# Reading an antibody interface on a bacterial PH domain

A tryptophan on a short helix is the landmark of this site on a bacterial Pleckstrin homology domain-containing protein from Aurantimicrobium. All structures and binding effects here are computed, so however plausible, they remain predictions.

Target: MPVVTLTNSTLHVEMSFWERVGSLSSNISIPLTSVVHATDDPTFIRHGLGFRVGGTGMPGFIAEGHFRKNGNRIFANWRRGEQVIVIELQGQKWDKLAIGCTDAKALATEINTAIAGLANN

Starting antibody Fv: VH: QVQLVQSGAEVKKPGASVKVSCKASGYTFTDSAINWVRQAPGQGLEWMGWITNDSGYTNYAQKVQGRVTMTADTSTSTAYMDLRSLRSDDTAVYYCARLGEGDDDGDSLIIDVWGQGTTVTVSS VL: DIVMTQTPLSLSVTPGQPASISCKSSQSLEELNPDTGLYWYLQKPGQPPQLLIYEVSNRFSGVPDRFSGSGSGTDFTLKISRVEAEDVGIYYCMQFADLPLTFGQGTKVEIK

Structure prediction before any mutation:
Amino acid sequence: MPVVTLTNSTLHVEMSFWERVGSLSSNISIPLTSVVHATDDPTFIRHGLGFRVGGTGMPGFIAEGHFRKNGNRIFANWRRGEQVIVIELQGQKWDKLAIGCTDAKALATEINTAIAGLANN
Amino acid sequence: QVQLVQSGAEVKKPGASVKVSCKASGYTFTDSAINWVRQAPGQGLEWMGWITNDSGYTNYAQKVQGRVTMTADTSTSTAYMDLRSLRSDDTAVYYCARLGEGDDDGDSLIIDVWGQGTTVTVSS
Amino acid sequence: DIVMTQTPLSLSVTPGQPASISCKSSQSLEELNPDTGLYWYLQKPGQPPQLLIYEVSNRFSGVPDRFSGSGSGTDFTLKISRVEAEDVGIYYCMQFADLPLTFGQGTKVEIK
């Protein structure tokens, strides 16, 4: 399962070797100034990804790779049984990240709080 | 040291099959994938496919789909490439190559270690 | 399949002089994969290929700093700041933005 972490000014998505192979991607690092918001959207894997242009897909079980929907570039790394956090970005190579995690609501709150801290300056 | 050692040269007739072995050492075989790449005489490099050594999942190039089988034996840390229904244009050097990772911040995927190559000659 | 086109196909260089090799993809690698996935290999005479550059510009461990990679989109370049005798061989670009992996035709570098 991918690990999403925040450092002072950076959001990180750290993936195992097999998760990187399955998604055809390196680990991801995003400046927090480029993060618009995060949501816990349990339907996103089924309804929000669009079509897969690369990586590994097994509908209902695995979404790992590069997706396109309405001109948006979407990275997903999720397996059945995981919750999903959806992270909207601006000015980055990805427009959205859909990442498997253990507690999507808690993680979304943590990310959105960090973003709100940047906006108060 | 990480090393891939391949089986010796083969001479085959059209219609035969060849099975090339690739023995890995110096790393955990099940934590990686093996690519197969061939090079016809005086020609460039052509990717044939890969196998994930732990799960046995394969991805084959369309050009060889249906004629190739890639396998991995985790007990001997050895990958195999079996090419069937050989033709003269299958004459090439066949390389195995490890899918590894770079030391950059993103742990990029790389093909870093190559076997010495196995010459397969198909002639009547 | 993504077609990789190298130019020139052959290059004869005076020792100590720079060399430049171009690689053009049939599709934007960055649009397919934001990591780009552009690699450079050297195949010395009688040897298997060896990795020089990964992900456009990252020098692989042990590769001399006279080798550098650059580019974006469809256009990529390998530069050798000062060609040495040990640099003789065939240089290949490879894309790993998408499967199947595809290589350029190769550029043979010789010392004149």

H: and L: mark the binder's heavy and light chains, each numbered sequentially; unprefixed residues are the target's. Each candidate modifies the incumbent, the best design so far.

## The helix and neighboring loops

Problem: H:D31 grazes F17 and W18, H:E101 salt-bridges R20, and L:N33 hydrogen-bonds L24's backbone and rests on H66. What follows from H:D31→A, H:E101→G and L:N33→L?

Solution: The candidate ranks far lower, with no reliable pose. Leucine cannot make asparagine's side-chain hydrogen bond, which is one possible cause.

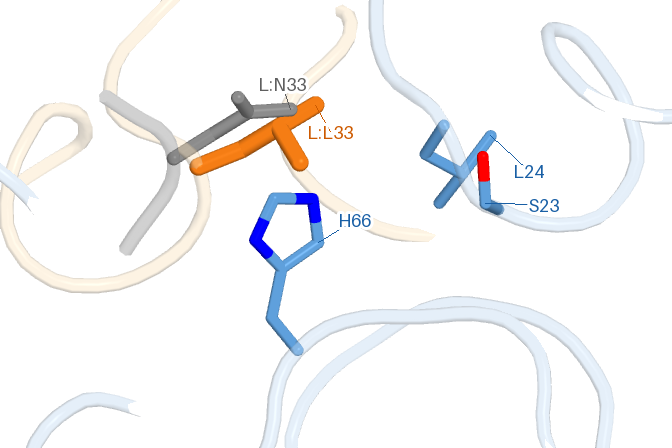
L:N33→L near S23, L24 and H66, with the old side chain gray, the new orange and target residues blue. Throughout, dashed lines are the polar contacts of just the one model drawn; the text follows the consensus of the predictions, so the two can differ.

Problem: H:S32 brushes F17 and W18, H:L99 contacts F17 and V21, and H:D107 hydrogen-bonds R20 and N27. How do H:S32→A, H:L99→I and H:D107→A fare?

Solution: Predicted affinity is essentially unchanged, and the incumbent stays. H:A107 keeps the backbone bond to R20, suggesting aspartate is dispensable. New packing on L24 and T56 may offset lost contacts.

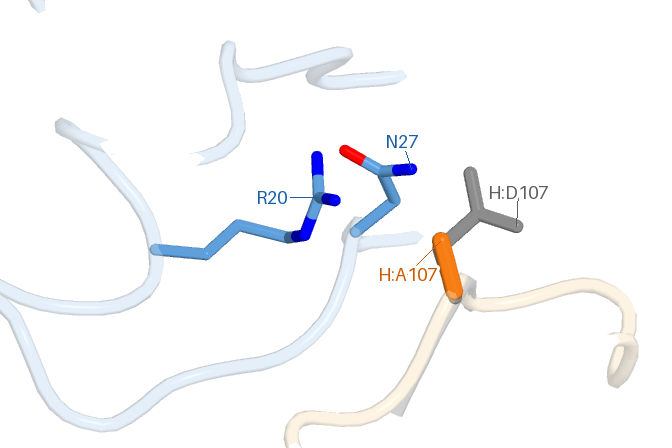
H:D107→A beside R20 and N27.

Problem: The backbones of L:E31, L:L32 and L:P34 bond R68, H66 and K93 respectively, and the proline lies against K93 and W94. What about L:E31→Y, L:L32→Q and L:P34→M?

Solution: This is a much poorer predicted binder, lacking a dependable pose. Removing proline's rigidity may unsettle CDR-L1, though no substitution is isolated.

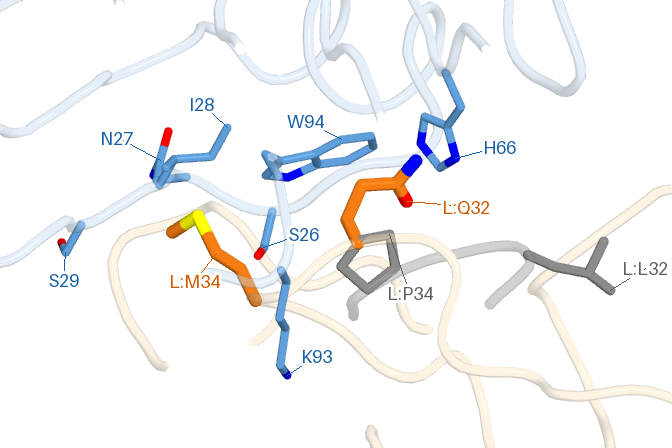
L:L32→Q and L:P34→M near H66, K93 and W94.

Problem: H:A33 skims W18, H:L99 and H:L109 cover F17 and V21, H:L109 also meets R20, and L:E31 bonds R68. What comes of H:A33→G, H:L99→G, H:L109→Y and L:E31→Q?

Solution: They are predicted to impair binding severely, leaving the pose uncertain. Glycine may open a cavity over the hydrophobic helix face while tyrosine crowds it.

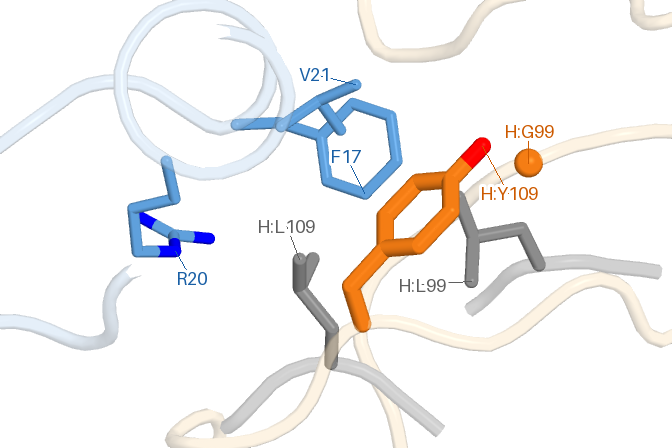
H:L109→Y and H:L99→G against F17, R20 and V21.

## CDR-H3 along R20 and N27

Problem: H:T52 sits on W18, H:G106 bonds N27 through its backbone, and H:D107 bonds R20 and N27. What do H:T52→N, H:G106→D and H:D107→I do?

Solution: Predicted affinity is higher, and all three carry forward. H:N52 stays on W18, joined by H:A33, while H:D106 keeps a backbone bond to N27 and packs there. H:I107 keeps its backbone bond to R20 and adds packing, plausibly using arginine's nonpolar stem.

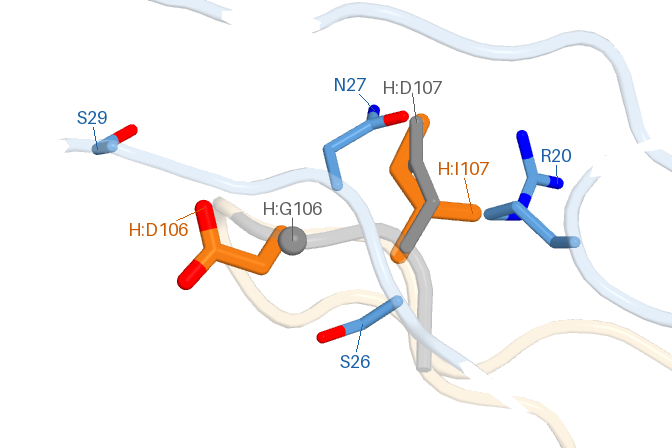
H:G106→D and H:D107→I beside R20 and N27.

Problem: H:D54 contacts W18, H:L109 spans F17, R20 and V21, and L:L32 grazes H66 and R68. Where do H:D54→S, H:L109→F and L:L32→F rank?

Solution: They rank lower. H:F109 keeps the same partners and L:F32 gains a backbone bond to H66, but H:S54 hardly reaches W18, H:L99 loses V21 and H:I107 loses its R20 bond. The ring at H:109 may displace its neighbors.

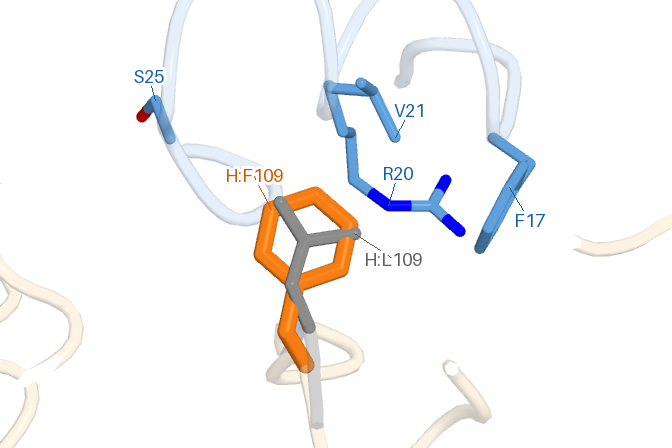
H:L109→F against F17, R20 and V21.

## Around L24, V53 and the helix face

Problem: H:E101 touches F17 and salt-bridges R20, L:L32 grazes H66 and R68, and L:F96 brushes L24. What is the effect of H:E101→N, L:L32→I and L:F96→R?

Solution: The candidate is predicted to bind more tightly and becomes the incumbent. L:R96 packs on L24 and bonds its backbone, which phenylalanine's ring cannot do, so it likely contributes. H:N101 hydrogen-bonds R20, suggesting the salt bridge is unnecessary. L:I32 lightly reaches V53, and L:N33 gains a bond to H66.

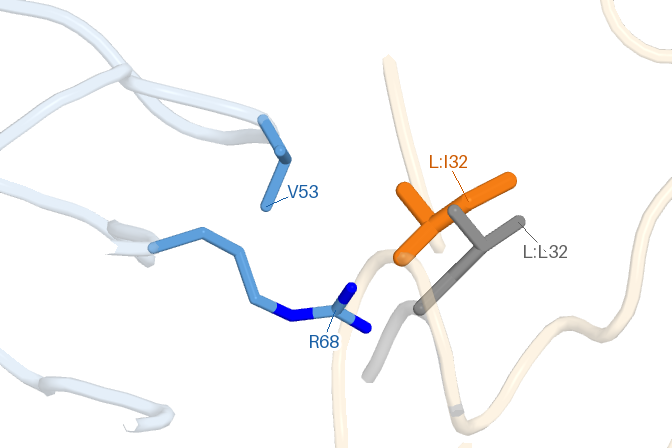
L:L32→I near V53 and R68.

Problem: H:L99 covers F17 and V21, L:N33 and L:R96 bond L24's backbone, and L:N33 also bonds H66. What happens with H:L99→Y, L:N33→S and L:R96→Y?

Solution: Predicted affinity is far lower, and no trustworthy pose emerges. Serine may be too short to bridge L24 and H66, and either tyrosine may fit badly.

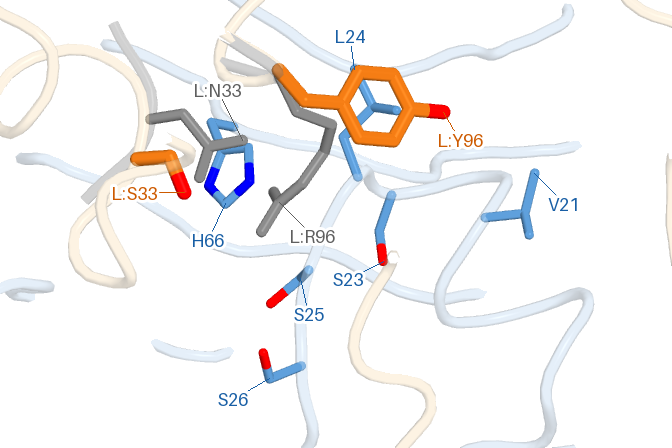
L:N33→S and L:R96→Y around L24 and H66.

Problem: H:A33 touches W18, H:L99 covers F17 and V21, H:G102 has no steady partner, and L:D98 skims L24 and V53 through G55. How do H:A33→Y, H:L99→I, H:G102→Y and L:D98→Q compare?

Solution: Together they are predicted to improve binding, and all are kept. H:Y33 spreads over F17, W18 and V21, probably burying more hydrophobic surface, and L:Q98 bonds V53's backbone. H:I99 retains both partners, H:Y102 only grazes R20, and H:N101 trades its R20 bond for packing on F17.

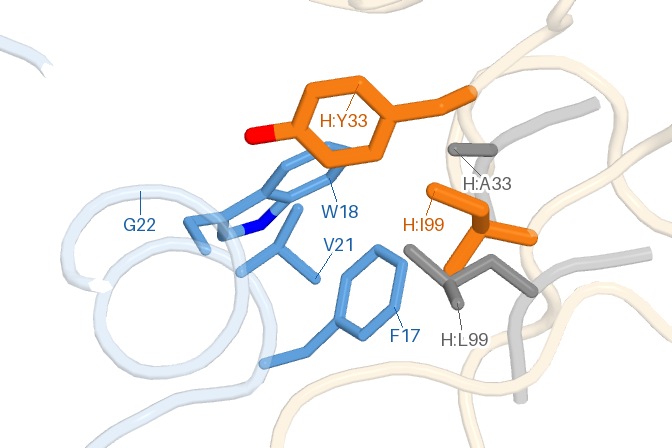
H:A33→Y and H:L99→I against F17, W18 and V21.

Problem: H:D31 brushes F17 and W18, H:Y102 brushes R20, and L:L99 brushes L24 and T56, while L:I32 contacts V53 and bonds R68. What results from H:D31→P, H:Y102→D, L:I32→L and L:L99→I?

Solution: The candidate is predicted to bind much more weakly, with its placement unresolved. These mostly light contacts do not explain the drop; proline might distort CDR-H1.

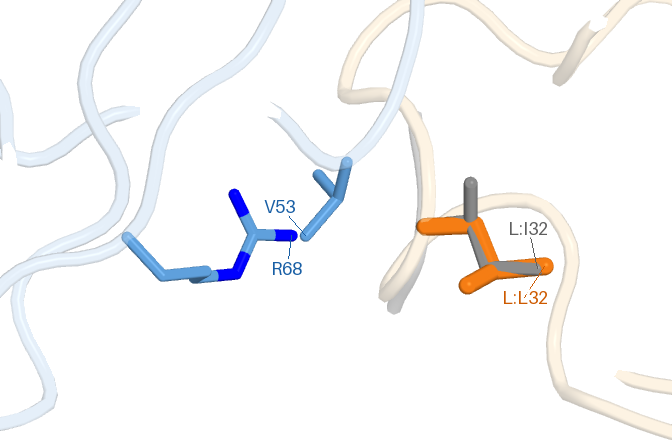
L:I32→L near V53 and R68.

## The loop at S25 and S26

Problem: H:N59 grazes T56, H:N101 rests on F17, and H:S108 bonds the backbones of R20 and S25 while contacting L24 and S25. What do H:N59→H, H:N101→Q and H:S108→M bring?

Solution: The ranking is about level, so the incumbent holds. H:H59 and H:Q101 keep their partners. H:M108 packs on R20, L24 and S25, perhaps compensating for the loss of serine's bonds and H:I107's bond to R20.

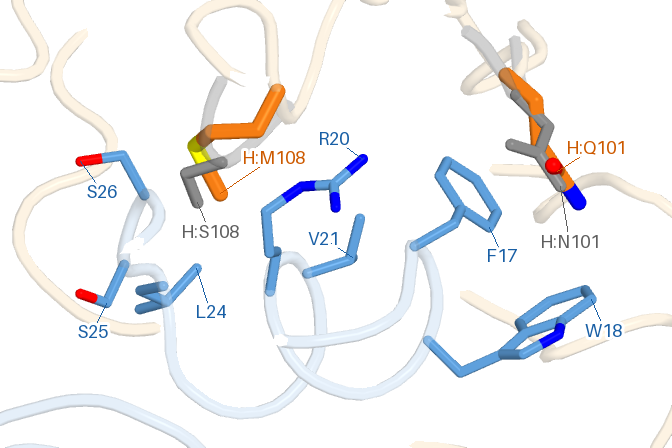
H:S108→M and H:N101→Q near F17, R20, L24 and S25.

Problem: L:I32 engages V53 and R68, L:D35 touches S25 and bonds S26's side chain and backbone, and L:R96 bonds L24. How do L:I32→L, L:D35→E and L:R96→G perform?

Solution: This is a poorer predicted binder. L:L32 loses V53 and the R68 bond, L:E35 still bonds S26 but misses its backbone, and L:G96 scarcely meets L24. These losses apparently outweigh new heavy-chain bonds to W18 and G22.

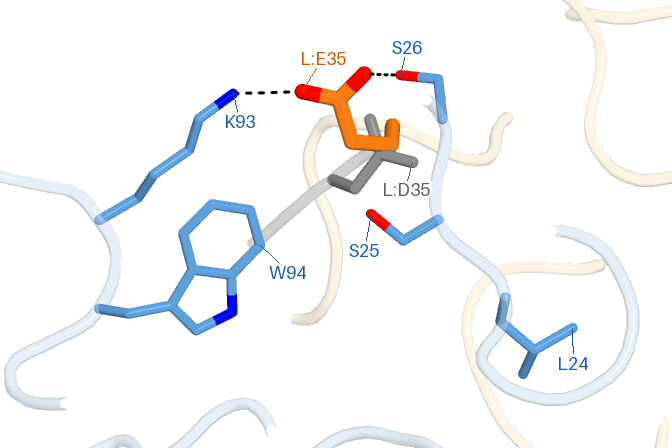
L:D35→E near S25 and S26.

Problem: H:N101 rests on F17, L:E31's backbone bonds R68, and L:R96 bonds L24. What about H:N101→F, L:E31→Y and L:R96→Y?

Solution: The candidate ranks much lower, without a credible pose. Losing arginine's bond may matter, as may removing glutamate's charge near R68, but their effects cannot be separated.

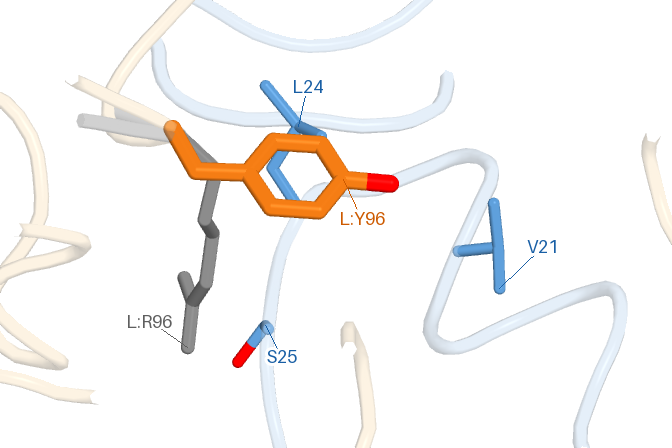
L:R96→Y near V21, L24 and S25.

Problem: H:S108 bonds R20 and S25, L:I32 engages V53 and R68, L:N33 bridges L24 and H66, and L:E55 has no steady contact. What follows from H:S108→L, L:I32→P, L:N33→Y and L:E55→R?

Solution: Predicted affinity is much lower. H:L108 packs without serine's bonds, and L:R55 finds no partner. L:P32 moves to K93 and W94, L:Y33 moves to S25, S26 and I28, and L:E31 releases R68. CDR-L1 seems to slip out of register.

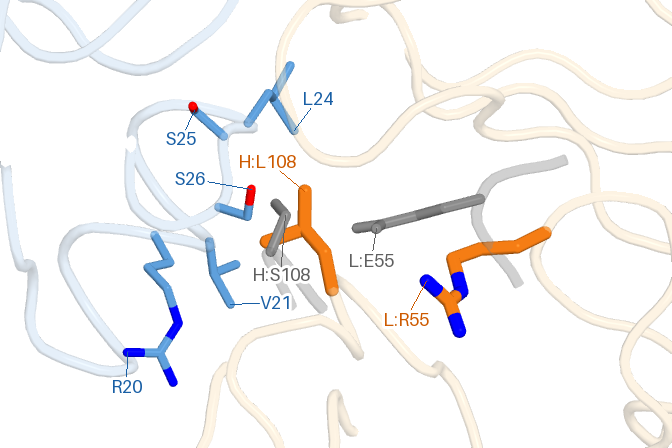
H:S108→L and L:E55→R, with R20, V21, L24 and S25.

Problem: H:N101 touches F17, H:S108 bonds R20 and S25, L:N33 bonds L24 and H66, and L:D35 bonds S26. What comes of H:N101→W, H:S108→T, L:N33→Y and L:D35→V?

Solution: They are predicted to impair binding greatly, and no convincing pose remains. Valine cannot supply aspartate's hydrogen bonds and tyrosine is much bulkier than asparagine, so CDR-L1 may lose its anchors.

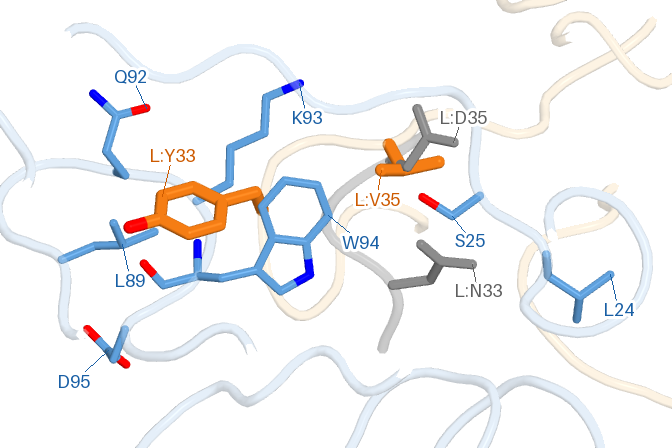
L:N33→Y and L:D35→V near L24, S25, K93 and W94.

## The whole interface

The best design is the incumbent that gained H:Y33 and L:Q98. It ranks far higher than the start, and its predicted interface is confident.

Final Fv: VH: QVQLVQSGAEVKKPGASVKVSCKASGYTFTDSYINWVRQAPGQGLEWMGWINNDSGYTNYAQKVQGRVTMTADTSTSTAYMDLRSLRSDDTAVYYCARIGNYDDDDISLIIDVWGQGTTVTVSS VL: DIVMTQTPLSLSVTPGQPASISCKSSQSLEEINPDTGLYWYLQKPGQPPQLLIYEVSNRFSGVPDRFSGSGSGTDFTLKISRVEAEDVGIYYCMQRAQLPLTFGQGTKVEIK

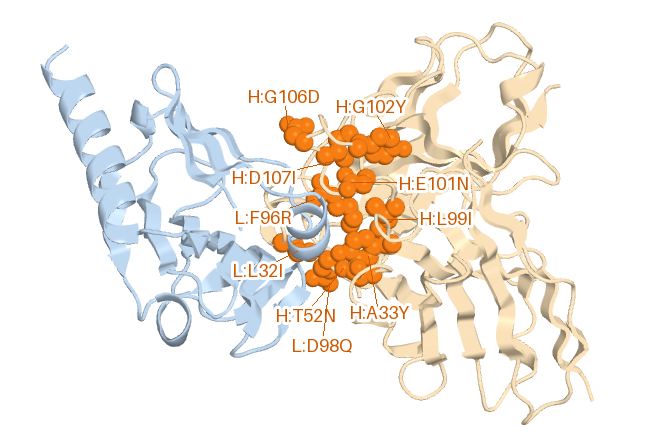
The final complex, target pale blue and binder pale orange, with side chains that differ from the start as orange spheres.

Because substitutions come in groups, single-position preferences are inferences. Over F17, W18 and V21, the predictions favor aromatic cover from H:Y33 and H:W50, with isoleucine or leucine at H:99 and leucine at H:109. H:N52 and H:D54 flank W18. Beside R20, a neutral amide suffices at H:101, isoleucine suits H:107, and H:108 accepts serine or methionine.

Along L24 through S26, they favor well-placed hydrogen-bonding side chains: L:R96, L:N33 and L:D35. L:I32 and L:Q98 suit V53, L:E31 holds R68 through its backbone, and L:P34 fits against K93 and W94.

The predictions argue against glycine or tyrosine at H:99, aromatics at H:101 or H:109, and replacing L:E31, L:N33, L:D35 or L:R96. Every candidate carrying such a substitution ranks lower than its incumbent.